The target was a lipocalin-like domain-containing protein from Acinetobacter.

Target sequence: MNISWLKFLFLFLLISYTHAETNLIGIWQGVYENQKVKMPQDRFKECLIKNRTLTISTTNIVDEIKSFTCDLGNGKYSRFENWQKRSEIDSIIEKENYYLVHYSHCWFNCYEKYKKKDQSSIALEYKNDISIFTKIK

Starting minibinder: MSYRIDITIVTKDGEIIPVTLTRKKPVDLDELMEIVQDAVEEHAGLDGSFRVRVDVYNSDGELVMSMSVIYLSGTEEEVEAAAAAA

This is the structural model for those sequences.
Amino acid sequence: MNISWLKFLFLFLLISYTHAETNLIGIWQGVYENQKVKMPQDRFKECLIKNRTLTISTTNIVDEIKSFTCDLGNGKYSRFENWQKRSEIDSIIEKENYYLVHYSHCWFNCYEKYKKKDQSSIALEYKNDISIFTKIK
Amino acid sequence: MSYRIDITIVTKDGEIIPVTLTRKKPVDLDELMEIVQDAVEEHAGLDGSFRVRVDVYNSDGELVMSMSVIYLSGTEEEVEAAAAAA
Repeated sequence: MNISWLKFLFLFLLISYTHAETNLIGIWQGVYENQKVKMPQDRFKECLIKNRTLTISTTNIVDEIKSFTCDLGNGKYSRFENWQKRSEIDSIIEKENYYLVHYSHCWFNCYEKYKKKDQSSIALEYKNDISIFTKIK
Repeated sequence: MSYRIDITIVTKDGEIIPVTLTRKKPVDLDELMEIVQDAVEEHAGLDGSFRVRVDVYNSDGELVMSMSVIYLSGTEEEVEAAAAAA
């Protein structure tokens, strides 16, 4: 077998590997922060987050909440069937401490920062709220 | 850019109430929940159980967000029964 052929195959594999190797790609599960849960709306928010996943590919993000029945306290319950949001991605730019995601179908120059918490956790910050996700695939 | 929010409310009695809204900014989940609650209060009242379907479209007509909720506050059995009837 020609050595040049082996080098070509190796380079092809390296290019494919590096092109597809952003750690943001995958499935992420919502994690409820260390917040005291006392009011019904706080309990419902916890239920929402614990049932929320982000499925991130090179071309889109599917943000969804699966169905659940939530204990609101004091013998009261509420049912949530589903929620989903699909966002098309123009680009993902990896920075030292975050991923900068550019969306296609919002305002021009629509970006969102996915802050790196550690190797398998990210955070989305909105005003005073932080949504934490842990990678599961 | 604008977003069309189509809200469909199905009351306890099976009445279907369509509501269409427009927003100039992207809508996140918290904002959508507030918009839906306000629409339900205005058009059906908050007394009782109802189902809500929401579809959000961008200016290109593409579906970018959807939601389906049963709004009620009851016993676990009542809530599960309402969900099973859907």

All structures and outcomes here were computed, and no statement about binding has been checked by experiment.

The first round changed the binder's loop residue Val27 to Ala. The starting design, which served as the parent, had no reliable placement on the target, so the valine had no identifiable partners. Predicted affinity decreased. The variant could not be placed reliably either, and the replacement was dropped.

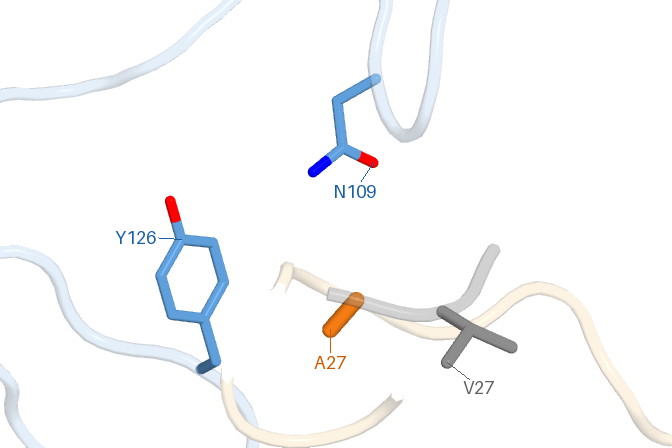
Val27 to Ala near target Asn109 and Tyr126, with the old binder overlaid on the new pose, the old side chain gray, the new one orange and target residues blue. Here and below, any dashes link polar atoms that lie close in one sampled model; a bond that most other predictions lack is treated as absent in the text.

Round 2 changed Glu80 to Ser in the binder's second helix, again without known contacts. Predicted affinity fell. A long acidic side chain had given way to a short neutral one, but the pose was too uncertain to link this to the result.

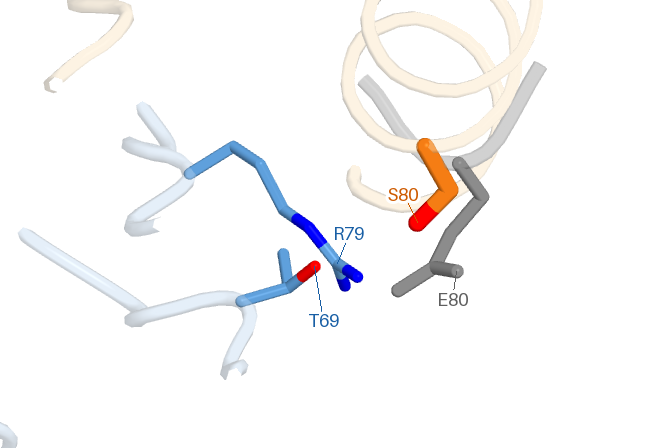
Glu80 to Ser, with target Thr69 and Arg79.

Round 3 combined Met67 to Tyr in the fourth strand with Glu76 to Trp in the second helix, neither at a defined interface. The pair lowered predicted affinity. The added aromatic rings brought no dependable pose, and their effects could not be separated.

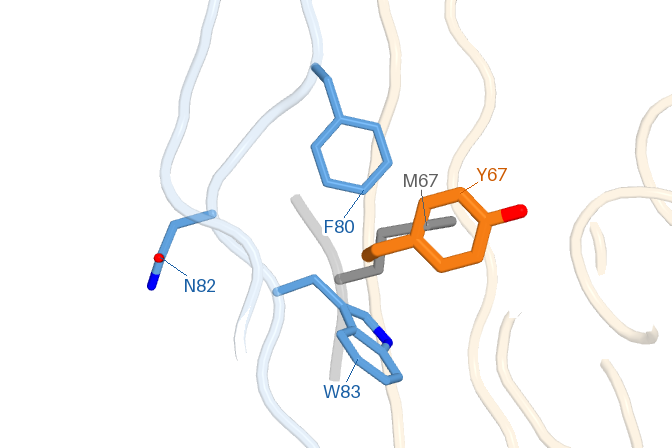
Met67 to Tyr, with target Phe80, Asn82 and Trp83.

In round 4, Tyr3 to Trp in the first strand accompanied Ser66 to Thr in the fourth. The partners of both were unknown. Predicted affinity was essentially unchanged. These conservative replacements left the placement unresolved, and the parent was retained.

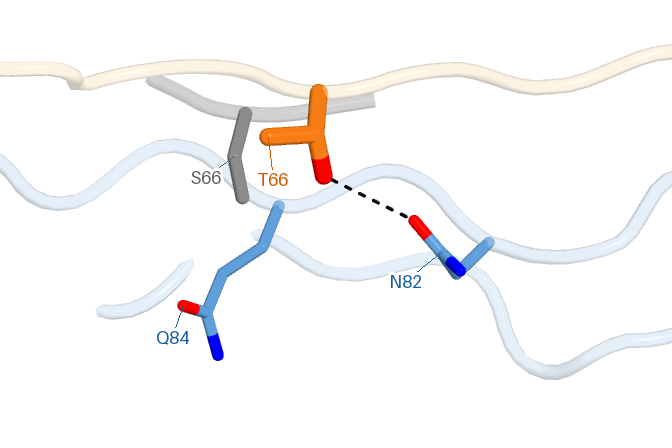
Ser66 to Thr, with target Asn82 and Gln84.

Round 5 changed Met65 to Trp, at a fourth-strand position with no assignable contacts. A decrease in predicted affinity followed. The larger, stiffer side chain did not settle the binder on the target.

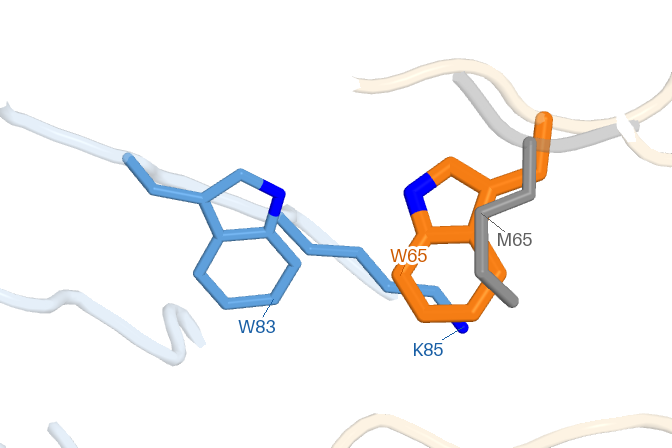
Met65 to Trp near target Trp83 and Lys85, with the old binder overlaid on the new pose.

Round 6 changed Met67 to Arg, the methionine's partners still being undefined. Predicted affinity declined. Arginine introduced a charge at a hydrophobic position, although no trustworthy pose showed whether that was the cause.

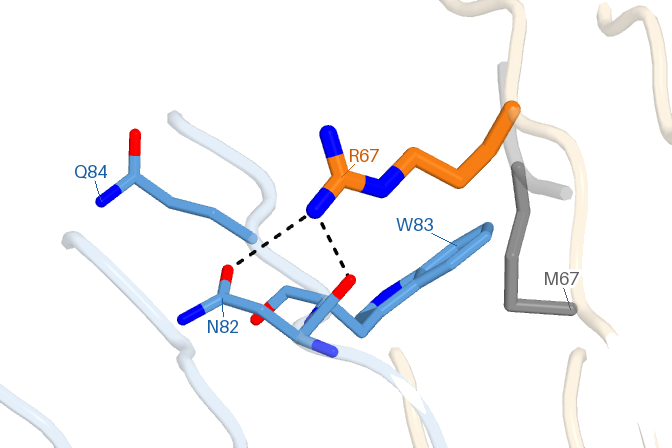
Met67 to Arg near target Asn82, Trp83 and Gln84, with the old binder overlaid on the new pose.

Round 7 paired Glu62 to Ile in a loop with Val79 to Pro in the second helix. Neither old residue had established contacts. The variant had lower predicted affinity and remained unplaced. Proline may have disturbed the helix, but it was not tested alone.

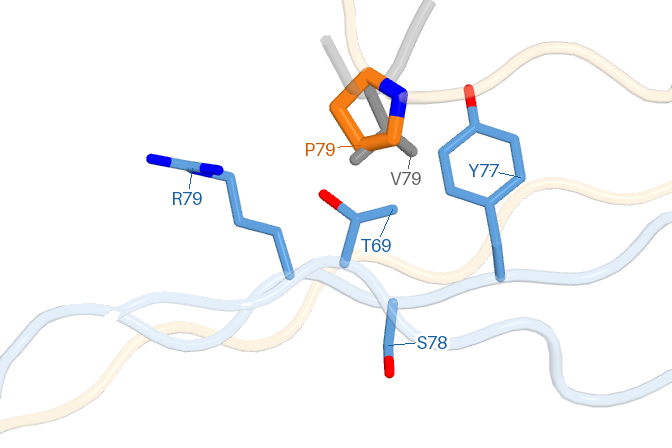
Val79 to Pro, with target Thr69, Tyr77, Ser78 and Arg79.

Round 8 changed Met33 to Tyr in the first helix, where contacts were likewise unknown. Predicted affinity decreased, with no credible pose to explain why. The starting design remained the parent.

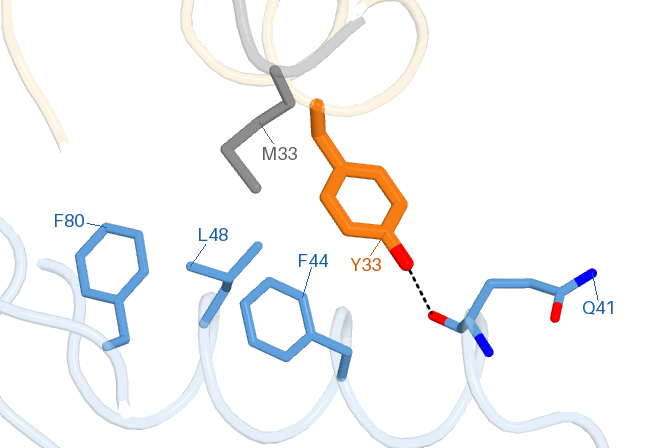
Met33 to Tyr, with target Gln41, Phe44, Leu48 and Phe80.

Round 9 combined Pro26 to Asp in a loop with Met65 to Gln, neither old residue having defined partners. Predicted affinity increased, and this variant became the parent. The binder now had a credible pose. Asp26 formed a salt bridge with target Lys85, while Gln65 lay against that lysine and hydrogen-bonded to target Trp83. An acid and an amide, both able to make directional polar contacts, plausibly helped fix the binder in place, though neither could be credited alone.

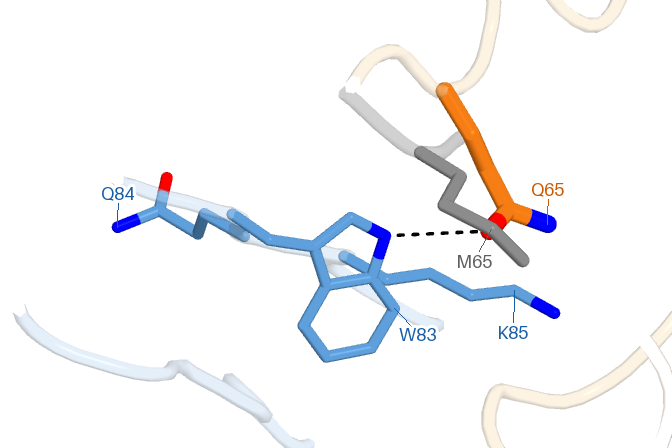
Met65 to Gln, with target Trp83, Gln84 and Lys85.

Round 10 changed Leu72 to Met in the fourth strand, where the leucine shared a backbone hydrogen bond with target Tyr77. Predicted affinity rose, and the replacement was kept. Methionine made the same bond, and elsewhere binder Asp26 gained packing against target Lys85. The local contacts did not explain the gain.

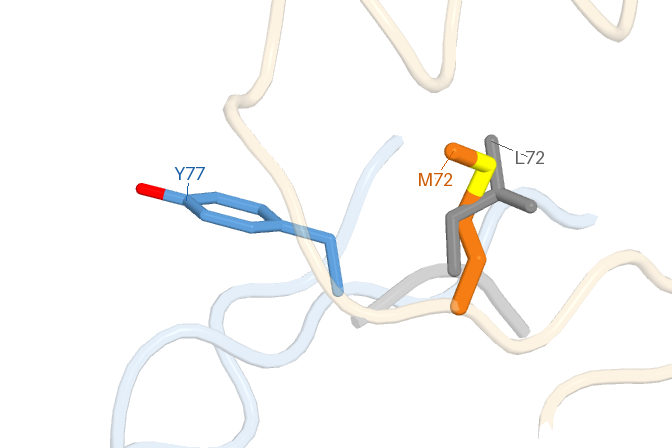
Leu72 to Met, with target Tyr77.

Round 11 joined Leu32 to Thr in the first helix with Ala83 to Leu in the second. Leu32 had grazed target Trp83, and Ala83 had rested against target Arg79. Predicted affinity dropped sharply, and the pair was discarded. Thr32 made no consistent contact, Leu83 still met Arg79, and binder Asp26 lost its packing against target Lys85. A polar residue at 32 may have loosened the binder's core, or the added bulk at 83 may have shifted the pose.

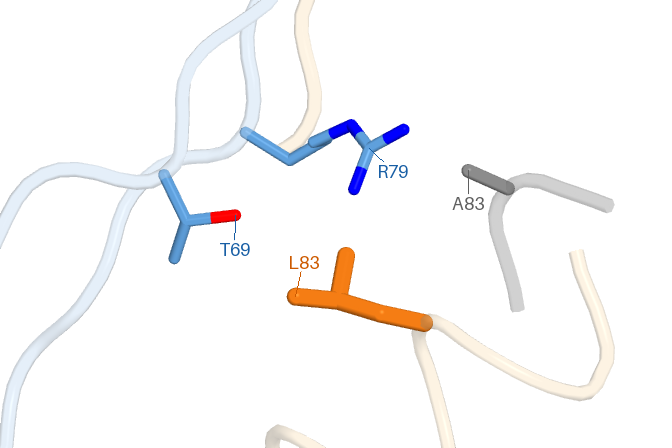
Ala83 to Leu near target Thr69 and Arg79, with the old binder overlaid on the new pose.

Round 12 changed Glu76 to Arg, where the glutamate had lain against target Thr69 and Tyr77. This raised predicted affinity and gave a new parent. Arginine kept both contacts and added a hydrogen bond to the Thr69 backbone. Its long side chain can donate to a backbone carbonyl, which glutamate cannot, and this probably accounted for the increase.

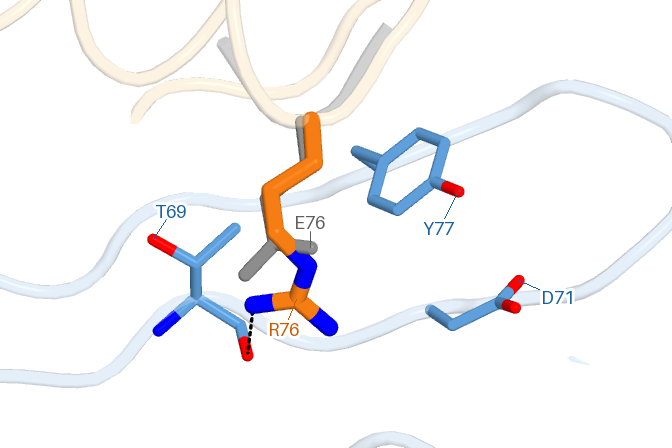
Glu76 to Arg, with target Thr69, Asp71 and Tyr77.

Round 13 made two fourth-strand replacements, Val69 to Ile and Tyr71 to Ala. Val69 had contacted target Phe80, and Tyr71 had leaned on target Leu72 and Lys76. Predicted affinity increased, so both were carried forward. Ile69 stayed against Phe80, Ala71 only brushed target Tyr77 and Ser78, and binder Gly48 gained a backbone hydrogen bond to target Lys76. Removing the ring may have let the Gly48 loop approach, or isoleucine may have covered Phe80 better.

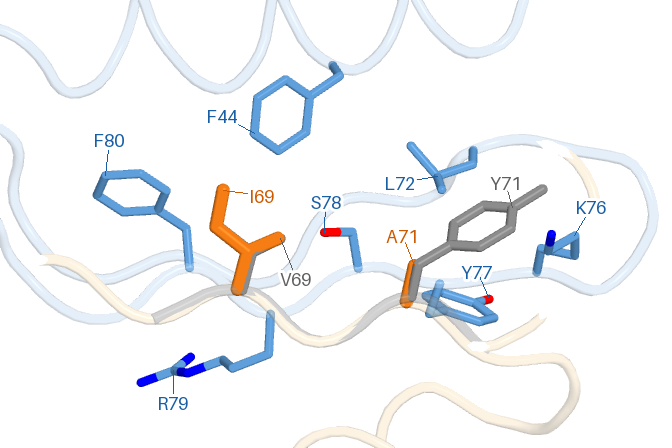
Val69 to Ile and Tyr71 to Ala, with target Phe44, Leu72 and Lys76 through Phe80.

Round 14 combined Leu29 to Tyr in the first helix with Thr75 to Trp in a loop. Leu29 had nestled against target Arg52, Ile65 and Trp83, while Thr75 had made slight contact with target Tyr77. A large decrease in predicted affinity resulted, and the parent stood. Both rings kept the old partners without adding any, and binder Met33 lost target Phe44. Tyrosine may have been too large for its site and displaced the helix, though the tryptophan could also have contributed.

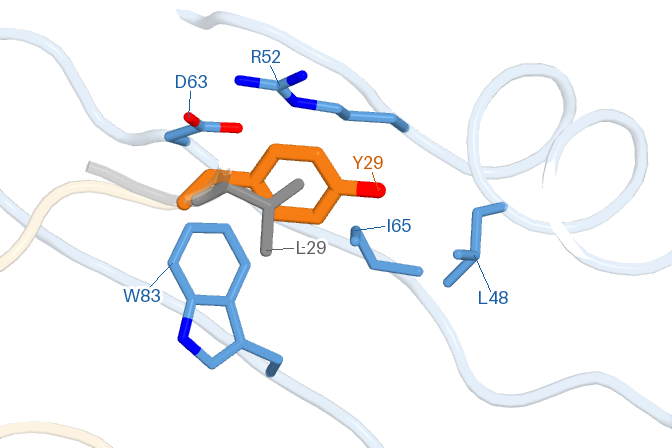
Leu29 to Tyr, with target Leu48, Arg52, Asp63, Ile65 and Trp83.

Round 15 changed Asp30 to Leu, at a first-helix position touching target Tyr126. Predicted affinity went down, and aspartate was retained. Leucine also touched Tyr126, and binder Ile69 gained contact with target Phe44, so no lost contact explained the result. The site may simply have suited a small polar residue better.

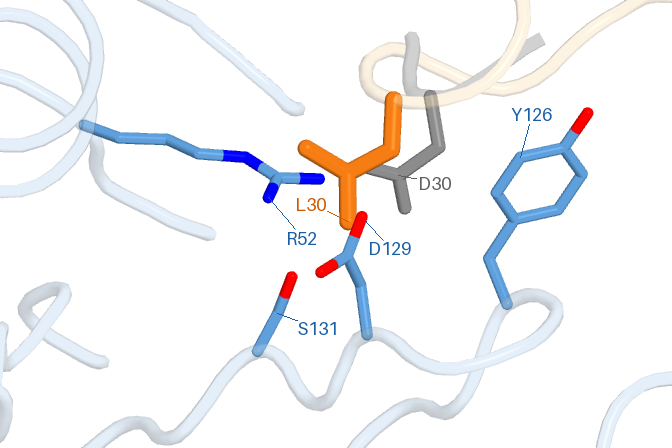
Asp30 to Leu, with target Arg52, Tyr126, Asp129 and Ser131.

Round 16 made two loop replacements, Gly48 to Ser and Gly74 to Tyr. The glycines had made backbone hydrogen bonds with target Lys76 and Gly75, respectively. Predicted affinity fell steeply, leaving the parent in place. Ser48 had no persistent partner, and the Tyr74 backbone bonded to target Tyr77 instead. Binder Asp47 lost its bond to target Lys76, and binder Arg76 lost target Thr69 entirely. New packing of binder Ile70 with target Arg79 and binder Met72 with target Leu72 did not compensate. One or both loops probably relied on backbone shapes that glycine adopts most easily.

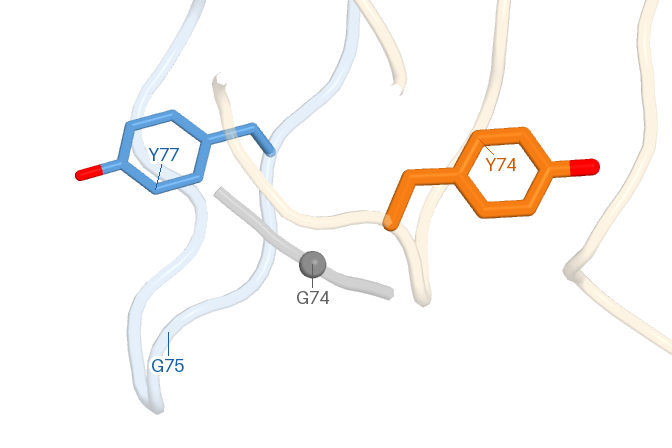
Gly74 to Tyr, with target Gly75 and Tyr77.

Round 17 paired Arg76 to Ile with Glu80 to Gly in the second helix. Both old residues had touched and hydrogen-bonded to target Thr69; Arg76 had also contacted target Tyr77, and Glu80 had formed a salt bridge with target Arg79. Predicted affinity decreased greatly, and the pair was rejected. Ile76 kept the packing without the hydrogen bond, and Gly80 had no lasting contact. Losing these polar links was the likely cause, consistent with the separate replacements in rounds 2 and 12.

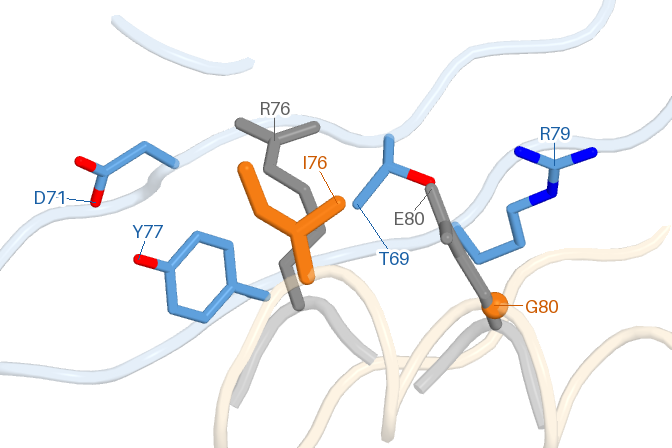
Arg76 to Ile and Glu80 to Gly, with target Thr69, Asp71, Tyr77 and Arg79.

The best design came from round 13 and carried Asp26, Gln65, Ile69, Ala71, Met72 and Arg76. Its interface was modelled with confidence, and its predicted affinity was far above that of the starting design.

Final sequence: MSYRIDITIVTKDGEIIPVTLTRKKDVDLDELMEIVQDAVEEHAGLDGSFRVRVDVYNSDGELVQSMSIIAMSGTREEVEAAAAAA

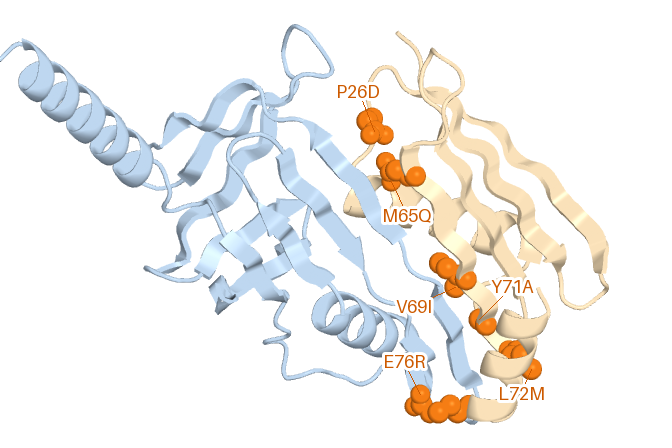
The final complex, with the target pale blue, the binder pale orange and side chains that differ from the start shown as orange spheres.

The predictions favored a binder that paired its fourth strand with the target's, through backbone hydrogen bonds from binder Ser68, Ile70 and Met72 to target Glu81, Arg79 and Tyr77. Flexible or aliphatic hydrophobic side chains covered the neighboring surface: binder Met67 and Ile69 on target Phe80, Met33 on target Phe44, and Leu29 on target Arg52, Ile65 and Trp83.

Around this center, the models favored polar partners. Binder Asp26 and Gln65 lay against target Lys85, with the glutamine bonded to target Trp83. Binder Arg76 and Glu80 held target Thr69, Glu80 also paired with target Arg79, and binder Glu34 engaged target Tyr126 and Lys127. Small residues at binder positions 48, 71 and 74 appeared to let the backbone approach target Gly75 and Lys76.

The predictions argued against aromatic replacements at binder positions 33 and 65, arginine at 67, leucine at 30 and a shortened side chain at 80. On the weaker evidence of paired replacements, they also disfavored added bulk at 29, 75 or 83, a polar residue at 32 and loss of the loop glycines at 48 and 74.